Q: The target is a 2Fe-2S iron-sulfur cluster binding domain-containing protein from Pseudomonadota, possibly just one domain of it: MALVTFTNKEYRDKTVYAVAGSHTQSLLKLALENKIPIDFSCEDGECGTCAVKVTSIDKKIQRMGGTMTEKEKALLKELGKVSQEELEQMIVNDLPPTWRLACQMIVRDEDIRVEY

The starting design is a 66-residue minibinder: SFRERPEEGLDRIIEERLPEEREEVTIFTIEVHRFARDNPNPSEEQQQEVLQRIQNFLDELRRRRQ

Where do they meet?

A: The target offers a strand surface that includes Leu3, Thr5, Thr15, Tyr17 and Arg113, bordered by loop residues such as Met1, Arg12, Asp13, Ile57 and Asp111. The binder lays its second helix across this site, while its first helix reaches target Arg12. All structures and binding outcomes here are computed predictions, not measurements.

Q: How does the first trial, p.Thr26Leu + p.His33Leu in the binder, turn out?

A: Both positions are on the second helix, where Thr26 hydrogen-bonds to target Asp13, and His33 rests against target Thr15 and Tyr17, hydrogen-bonding to the latter. The variant is inferior by the score, so the start remains the current lead. Binder Leu26 contacts target Thr5, Asp13 and Arg113, while Leu33 meets target Leu3 and Thr15 and keeps a backbone bond to Tyr17. Leucine side chains cannot hydrogen-bond, which may be costly beside a charged aspartate.

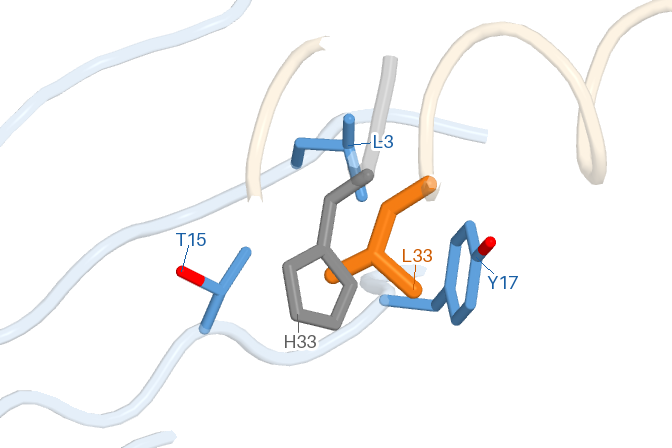
The p.His33Leu site, with the old side chain gray, the new one orange, and target Leu3, Thr15 and Tyr17 blue. These views use one predicted model apiece and draw its polar contacts as dashes; the text follows the consensus of the predictions, so the two can differ.

Q: What about p.Glu23Leu + p.Arg34Leu?

A: On the binder's second helix, Glu23 forms a salt bridge with target Arg113, and Arg34 forms one with target Asp111 while lying against Leu3 and Ile57. The pair is predicted to destabilize the complex greatly. No reliable placement emerges, plausibly because leucine cannot replace either charge pairing.

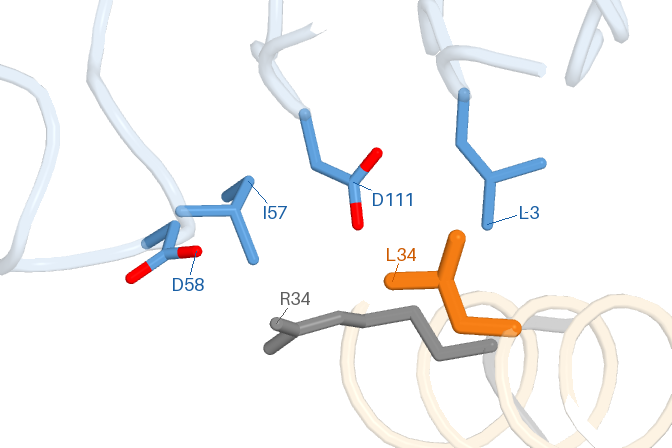
Mutation p.Arg34Leu, overlaid on the earlier pose near target Leu3, Ile57 and Asp111.

Q: And p.Arg22Glu + p.His33Leu?

A: Binder Arg22, also on the second helix, pairs with target Asp13 and hydrogen-bonds to the target backbone at Asn8 and Tyr11. Binder His33 sits on target Thr15 and Tyr17. This design is superior by the score and becomes the current lead. Its Glu22 lies against target Arg12 and Asp13 and bonds to the Asp13 backbone, despite their like charges. Its Leu33 covers target Leu3, Thr15 and Tyr17, and binder Arg17 now reaches target Arg12. Better nonpolar packing and a refitted loop contact may both help, though neither mutation is tested alone.

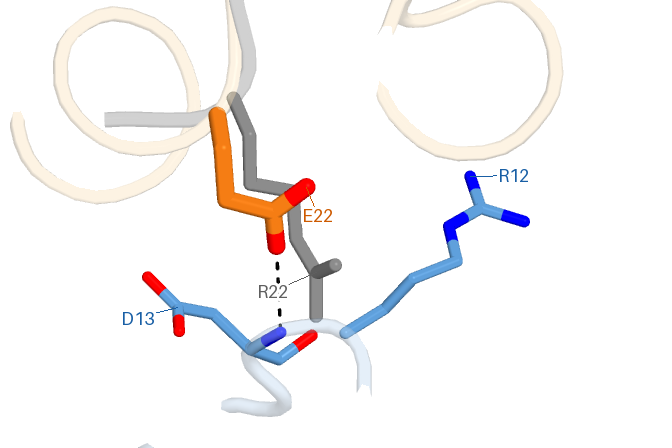
Mutation p.Arg22Glu beside target Arg12 and Asp13, with the old binder overlaid on the new pose.

Q: What happens with p.Arg34Glu + p.Arg37His?

A: Both second-helix arginines pair with target Asp111. Binder Arg34 also bonds to the target backbone at Ile57, and Arg37 does so at Met1. By the score, the result is far inferior. Its position on the target is uncertain, probably because positive charge is removed and an acid now faces target Asp111.

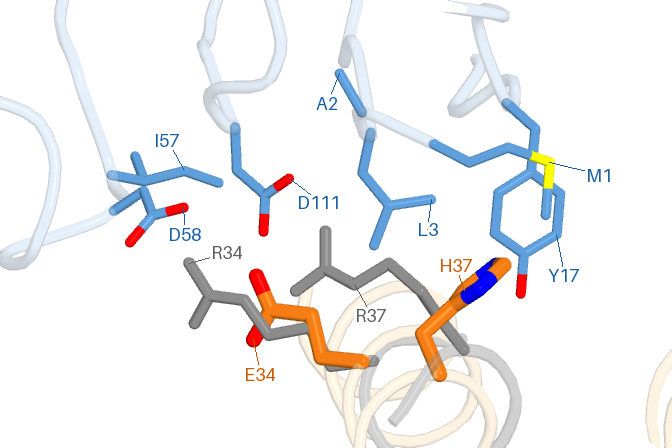
Mutations p.Arg34Glu + p.Arg37His, overlaid on the earlier pose near target Met1, Ile57 and Asp111.

Q: How does p.Arg17Trp + p.Arg37Phe fare?

A: Arg17, in a binder loop, touches target Arg12 and bonds to the backbone of target Asp13, while binder Arg37 links target Met1 and Asp111. A large destabilization is predicted, with no dependable pose. The aromatic rings carry no charge, so losing the Arg37 salt bridge is a plausible cause.

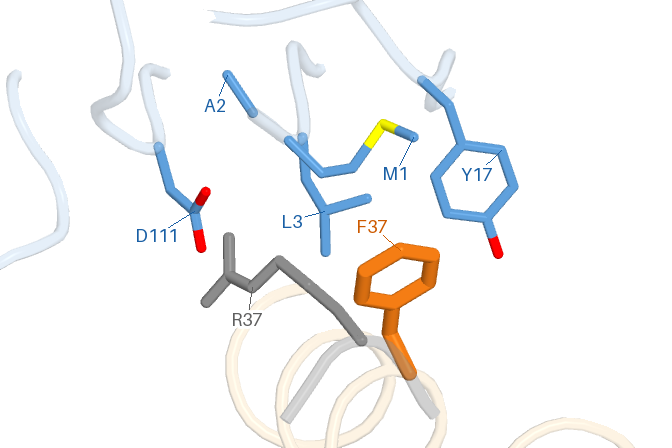
Mutation p.Arg37Phe among target Met1, Leu3, Tyr17 and Asp111.

Q: What does p.Arg17Ala + p.Thr26Met do?

A: It replaces the binder loop's contact with target Arg12 and Asp13, along with the threonine that hydrogen-bonds to that aspartate. The design is far inferior by the score. Binder Ala17 has no lasting contact, Met26 lies against target Thr5 and Arg113, and binder Glu22 loses its packing and backbone bond. The loss of hydrogen bonding around target Asp13 likely accounts for this.

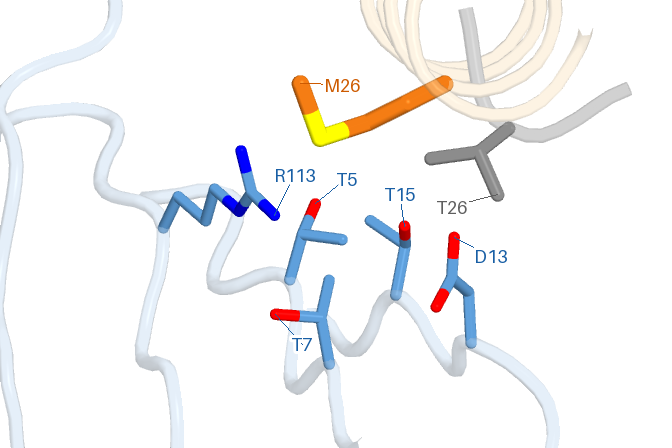
Mutation p.Thr26Met near target Thr5, Asp13 and Arg113.

Q: And p.Glu22Asp + p.Arg34Ala + p.Arg37Trp?

A: Binder Glu22 sits against target Arg12 and Asp13, and the arginines engage target Asp111. Together these mutations are predicted to destabilize the complex severely, and the binder cannot be placed with confidence. Removing the charges that face target Asp111 is the likeliest cause, though the shorter acid may contribute.

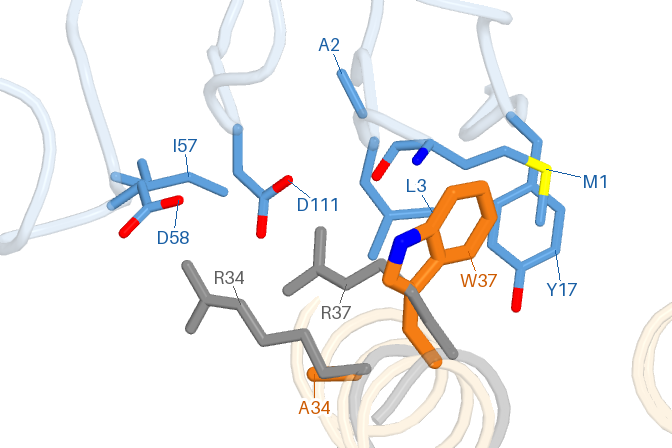
Mutations p.Arg34Ala + p.Arg37Trp, overlaid on the earlier pose near target Met1, Leu3 and Asp111.

Q: What comes of p.Glu15Lys + p.Arg17Lys + p.Glu22Ala?

A: In the current lead, first-helix Glu15 only grazes target Arg12, while Arg17 and Glu22 both touch it and bond to the target's Asp13 backbone. The variant is inferior by the score. The binder shifts, and its Lys15 pairs with target Asp13 and bonds to the backbone of target Asn8, but its Lys17 and Ala22 make no steady contact. The new salt bridge apparently does not repay those losses.

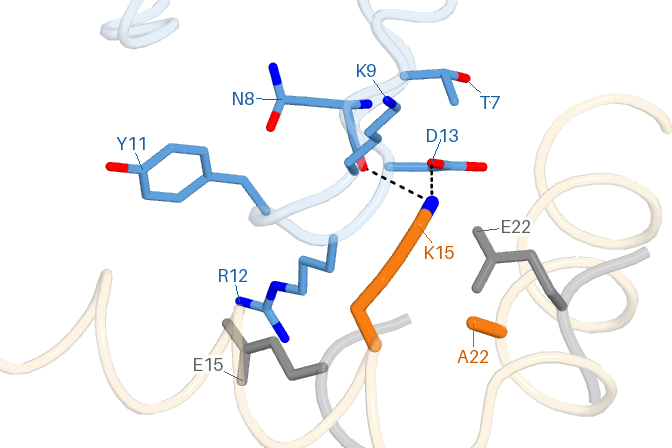
Mutations p.Glu15Lys + p.Glu22Ala near target Asn8, Arg12 and Asp13, with the old binder overlaid on the new pose.

Q: How about p.Glu16Asn + p.Arg17Pro + p.Thr29Ile?

A: Glu16, on the binder's first helix, has no steady contact, Arg17 meets target Arg12 and Asp13, and second-helix Thr29 brushes target Thr15. By the score this is about level, and the current lead stays. Binder Pro17 still rests on target Arg12, Asn16 and Ile29 touch the target only lightly, and binder Glu7 gains contact with target Tyr17. Arginine therefore seems dispensable at binder position 17, at least in this combination.

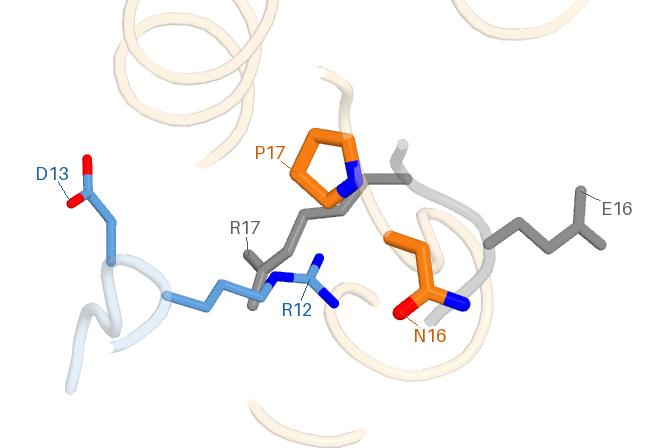
Mutations p.Glu16Asn + p.Arg17Pro beside target Arg12 and Asp13.

Q: What is predicted for p.Glu23Ile + p.Thr26Arg + p.Ala36Gln?

A: Along the binder's second helix, Glu23 pairs with target Arg113, Thr26 bonds to target Asp13, and Ala36 just reaches target Tyr17. The prediction is a strong destabilization, without a trustworthy pose. Target Arg113 would lose an acidic partner and gain a bulky positive neighbor, which could explain it.

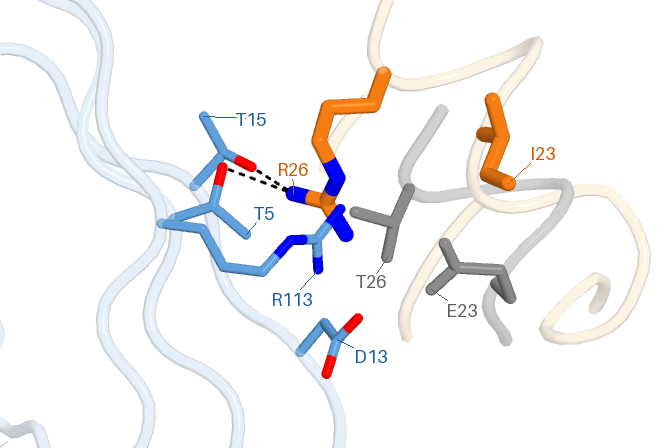
Mutations p.Glu23Ile + p.Thr26Arg near target Thr5, Asp13 and Arg113.

Q: And p.Ile14Ser + p.Arg17Pro?

A: Ile14, on the binder's first helix, skims target Arg12, against which binder Arg17 also lies. This trial is inferior by the score. The pose moves, and neither new residue holds a contact. Since the same proline is tolerated in an earlier combination, suspicion falls on the small, polar serine.

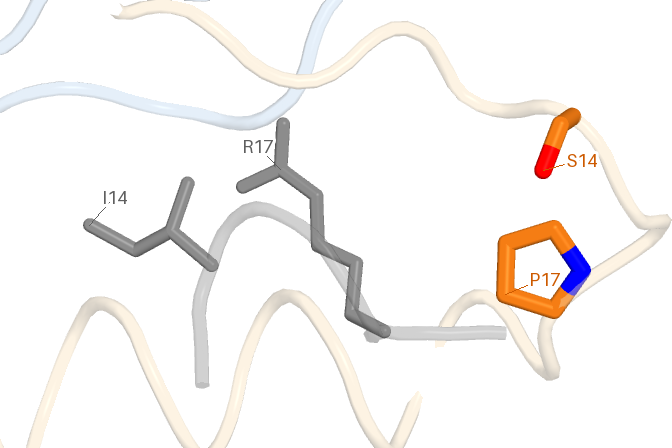
Mutations p.Ile14Ser + p.Arg17Pro, with the old binder overlaid on the new pose and no target residue close enough to draw.

Q: What about p.Ile14Gln + p.Arg17Gln?

A: These replace the same binder residues beside target Arg12, and they are predicted to destabilize the complex. Binder Gln14 makes no stable contact and Gln17 only grazes target Arg12, while a shift brings binder Leu10 against target Tyr11, Lys14 and Ile36. A hydrophobic side chain at binder position 14 may help hold the pose.

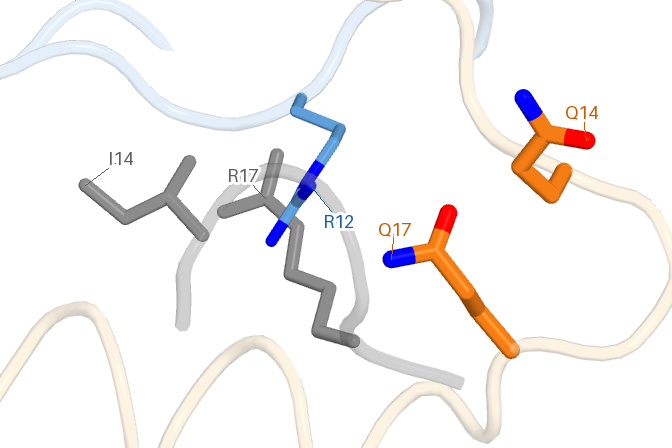
Mutations p.Ile14Gln + p.Arg17Gln beside target Arg12, with the old binder overlaid on the new pose.

Q: How does p.Ile30Tyr + p.Leu33Val + p.Arg34His compare?

A: On the binder's second helix, Ile30 touches target Ile57, Leu33 covers target Leu3, Thr15 and Tyr17, and Arg34 pairs with target Asp111. The design comes out far inferior by the score, with no clear placement. Reshaping the nonpolar surface and removing the salt bridge could each be responsible.

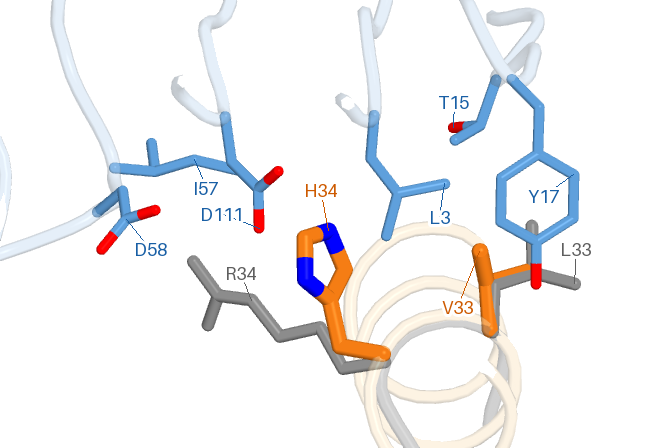
Mutations p.Leu33Val + p.Arg34His, overlaid on the earlier pose near target Leu3, Tyr17 and Asp111.

Q: And p.Glu15Asp + p.Glu23Lys + p.Arg34Leu?

A: Binder Glu15 lightly touches target Arg12, whereas Glu23 and Arg34 form salt bridges with target Arg113 and Asp111. The complex is predicted to be greatly destabilized, and its geometry is unresolved. Lysine would probably repel target Arg113, and leucine offers target Asp111 no charge.

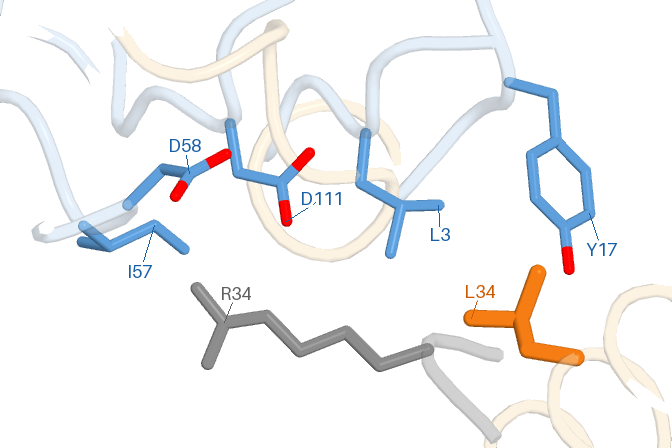
Mutation p.Arg34Leu, overlaid on the earlier pose among target Leu3, Tyr17, Ile57 and Asp111.

Q: What follows from p.Ile14Met + p.Glu23Phe + p.Arg37Met?

A: Binder Ile14 brushes target Arg12, Glu23 pairs with target Arg113, and Arg37 engages target Met1 and Asp111. The score puts this variant far inferior to the current lead. No pose is convincing, which suggests that nonpolar bulk cannot stand in for these salt bridges.

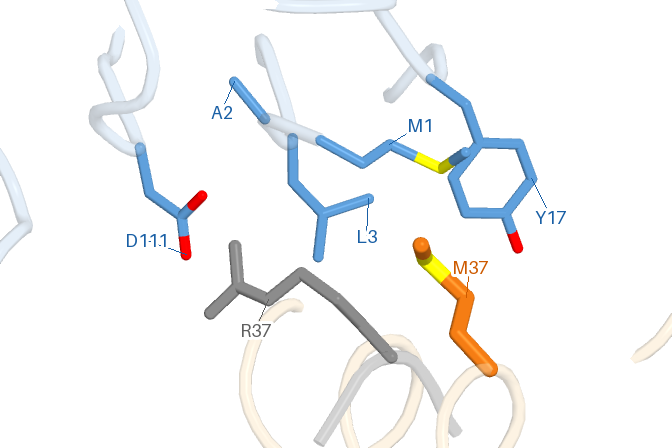
Mutation p.Arg37Met near target Met1, Leu3 and Asp111.

Q: What happens with p.Ile14Tyr + p.Glu15Asp + p.Val50Thr?

A: Binder Ile14 and Glu15 only skim target Arg12, and Val50, on the binder's third helix, has no steady contact. The combination is predicted to stabilize the complex and becomes the current lead. Its Tyr14 lies against target Arg12 and Asp13, and binder Asp11 gains a salt bridge with that arginine, while Asp15 and Thr50 hold no contact. A broad aromatic ring suits arginine's flat charged group, making tyrosine a plausible contributor, but its effect is not isolated.

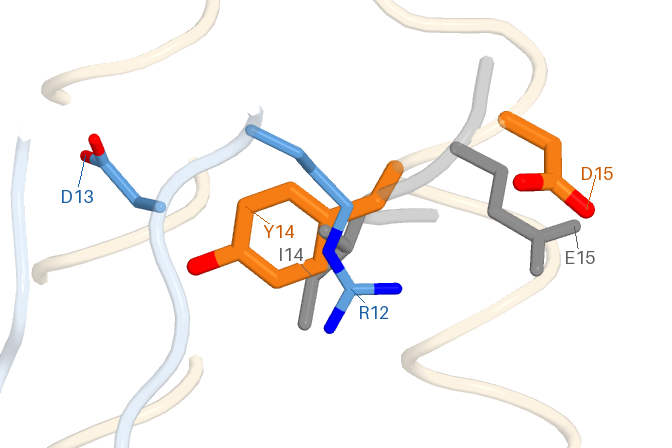
Mutations p.Ile14Tyr + p.Glu15Asp beside target Arg12 and Asp13, with the old binder overlaid on the new pose.

Q: How about p.Tyr14Lys + p.Glu22Asn?

A: Binder Tyr14 covers target Arg12 and Asp13, and Glu22 bonds to the latter's backbone. This pair is far inferior by the score. The binder shifts, neither replacement keeps a contact, and its Asp15 takes over from Asp11 in pairing with target Arg12. Losing both the ring and the backbone bond probably loosens the fit on this loop.

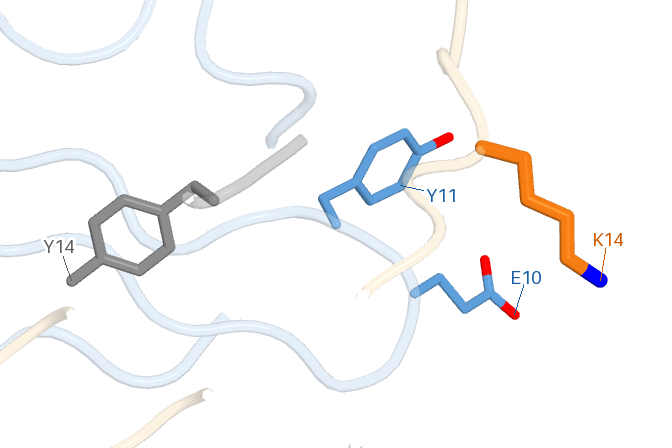
Mutation p.Tyr14Lys near target Glu10 and Tyr11, with the old binder overlaid on the new pose.

Q: And p.Arg34Asp + p.Ala36Leu?

A: Binder Arg34 engages target Leu3, Ile57 and Asp111, while Ala36 scarcely reaches target Tyr17. The mutations are predicted to destabilize the complex sharply, leaving no reliable pose. A short acid would likely lose arginine's reach and repel target Asp111.

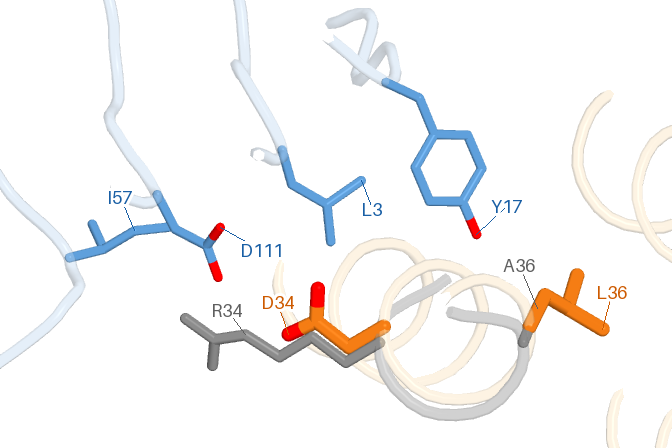
Mutations p.Arg34Asp + p.Ala36Leu, overlaid on the earlier pose near target Leu3, Tyr17, Ile57 and Asp111.

Q: What does p.Pro6Val + p.Tyr14Arg + p.Ala36Val give?

A: Pro6, on the binder's first helix, has no steady contact, Tyr14 rests on target Arg12 and Asp13, and Ala36 grazes target Tyr17. The result is inferior by the score. The valines add no contacts. Binder Arg14 touches target Arg12 and Lys14 and bonds to the target's Asp13 backbone, but repulsion between the arginines may offset that. Binder Asp15 again replaces Asp11 opposite target Arg12, and binder Arg34 loses its bond to target Ile57.

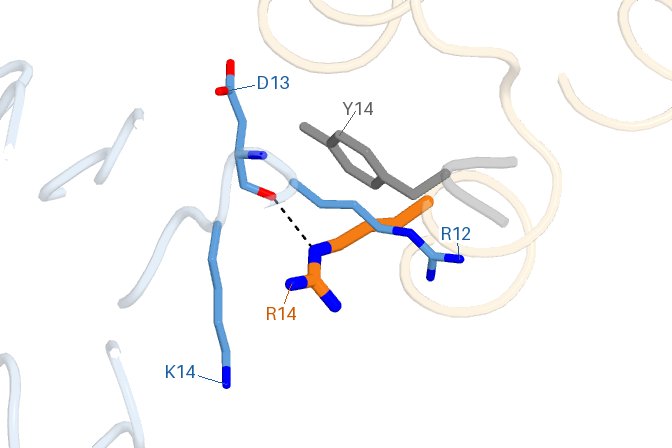
Mutation p.Tyr14Arg beside target Arg12, Asp13 and Lys14.

Q: Which design is best overall?

A: It carries p.Ile14Tyr + p.Glu15Asp + p.Arg22Glu + p.His33Leu + p.Val50Thr, is far superior to the start by the score, and has a confidently predicted interface. Its sequence is: SFRERPEEGLDRIYDERLPEEEEEVTIFTIEVLRFARDNPNPSEEQQQETLQRIQNFLDELRRRRQ

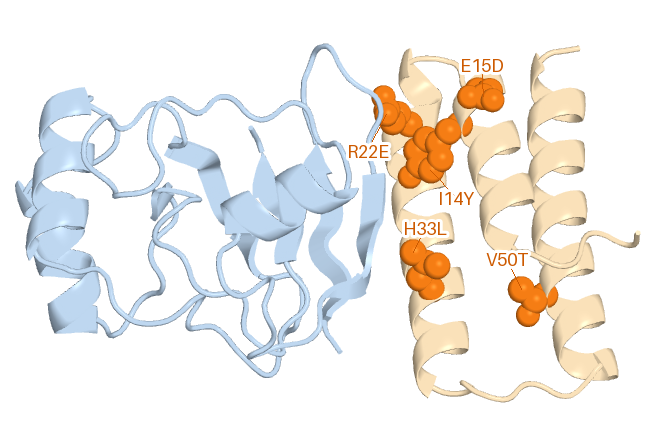
The whole final complex, with the target pale blue, the binder pale orange, and side chains that differ from the start as orange spheres.

Q: So what does this target want from a binder?

A: The predictions favor a helix with nonpolar packing flanked by matched charges. Binder Ile30 and Leu33 cover target Leu3, Thr5, Thr15, Tyr17 and Ile57. On one side, binder Arg34 and Arg37 meet target Asp111. On the other, binder Glu23 meets target Arg113, and the small, polar Thr26 bonds to target Asp13. At the target's Arg12 and Asp13 loop, the favored arrangement has an aromatic ring at binder position 14, glutamate at 22 and aspartate at 11.

The predictions argue most strongly against neutralizing or reversing binder Glu23, Arg34 or Arg37. Every variant that does so loses a dependable pose, although each carries other mutations too. They also disfavor larger side chains at binder position 26, and serine, glutamine or a positive charge at 14.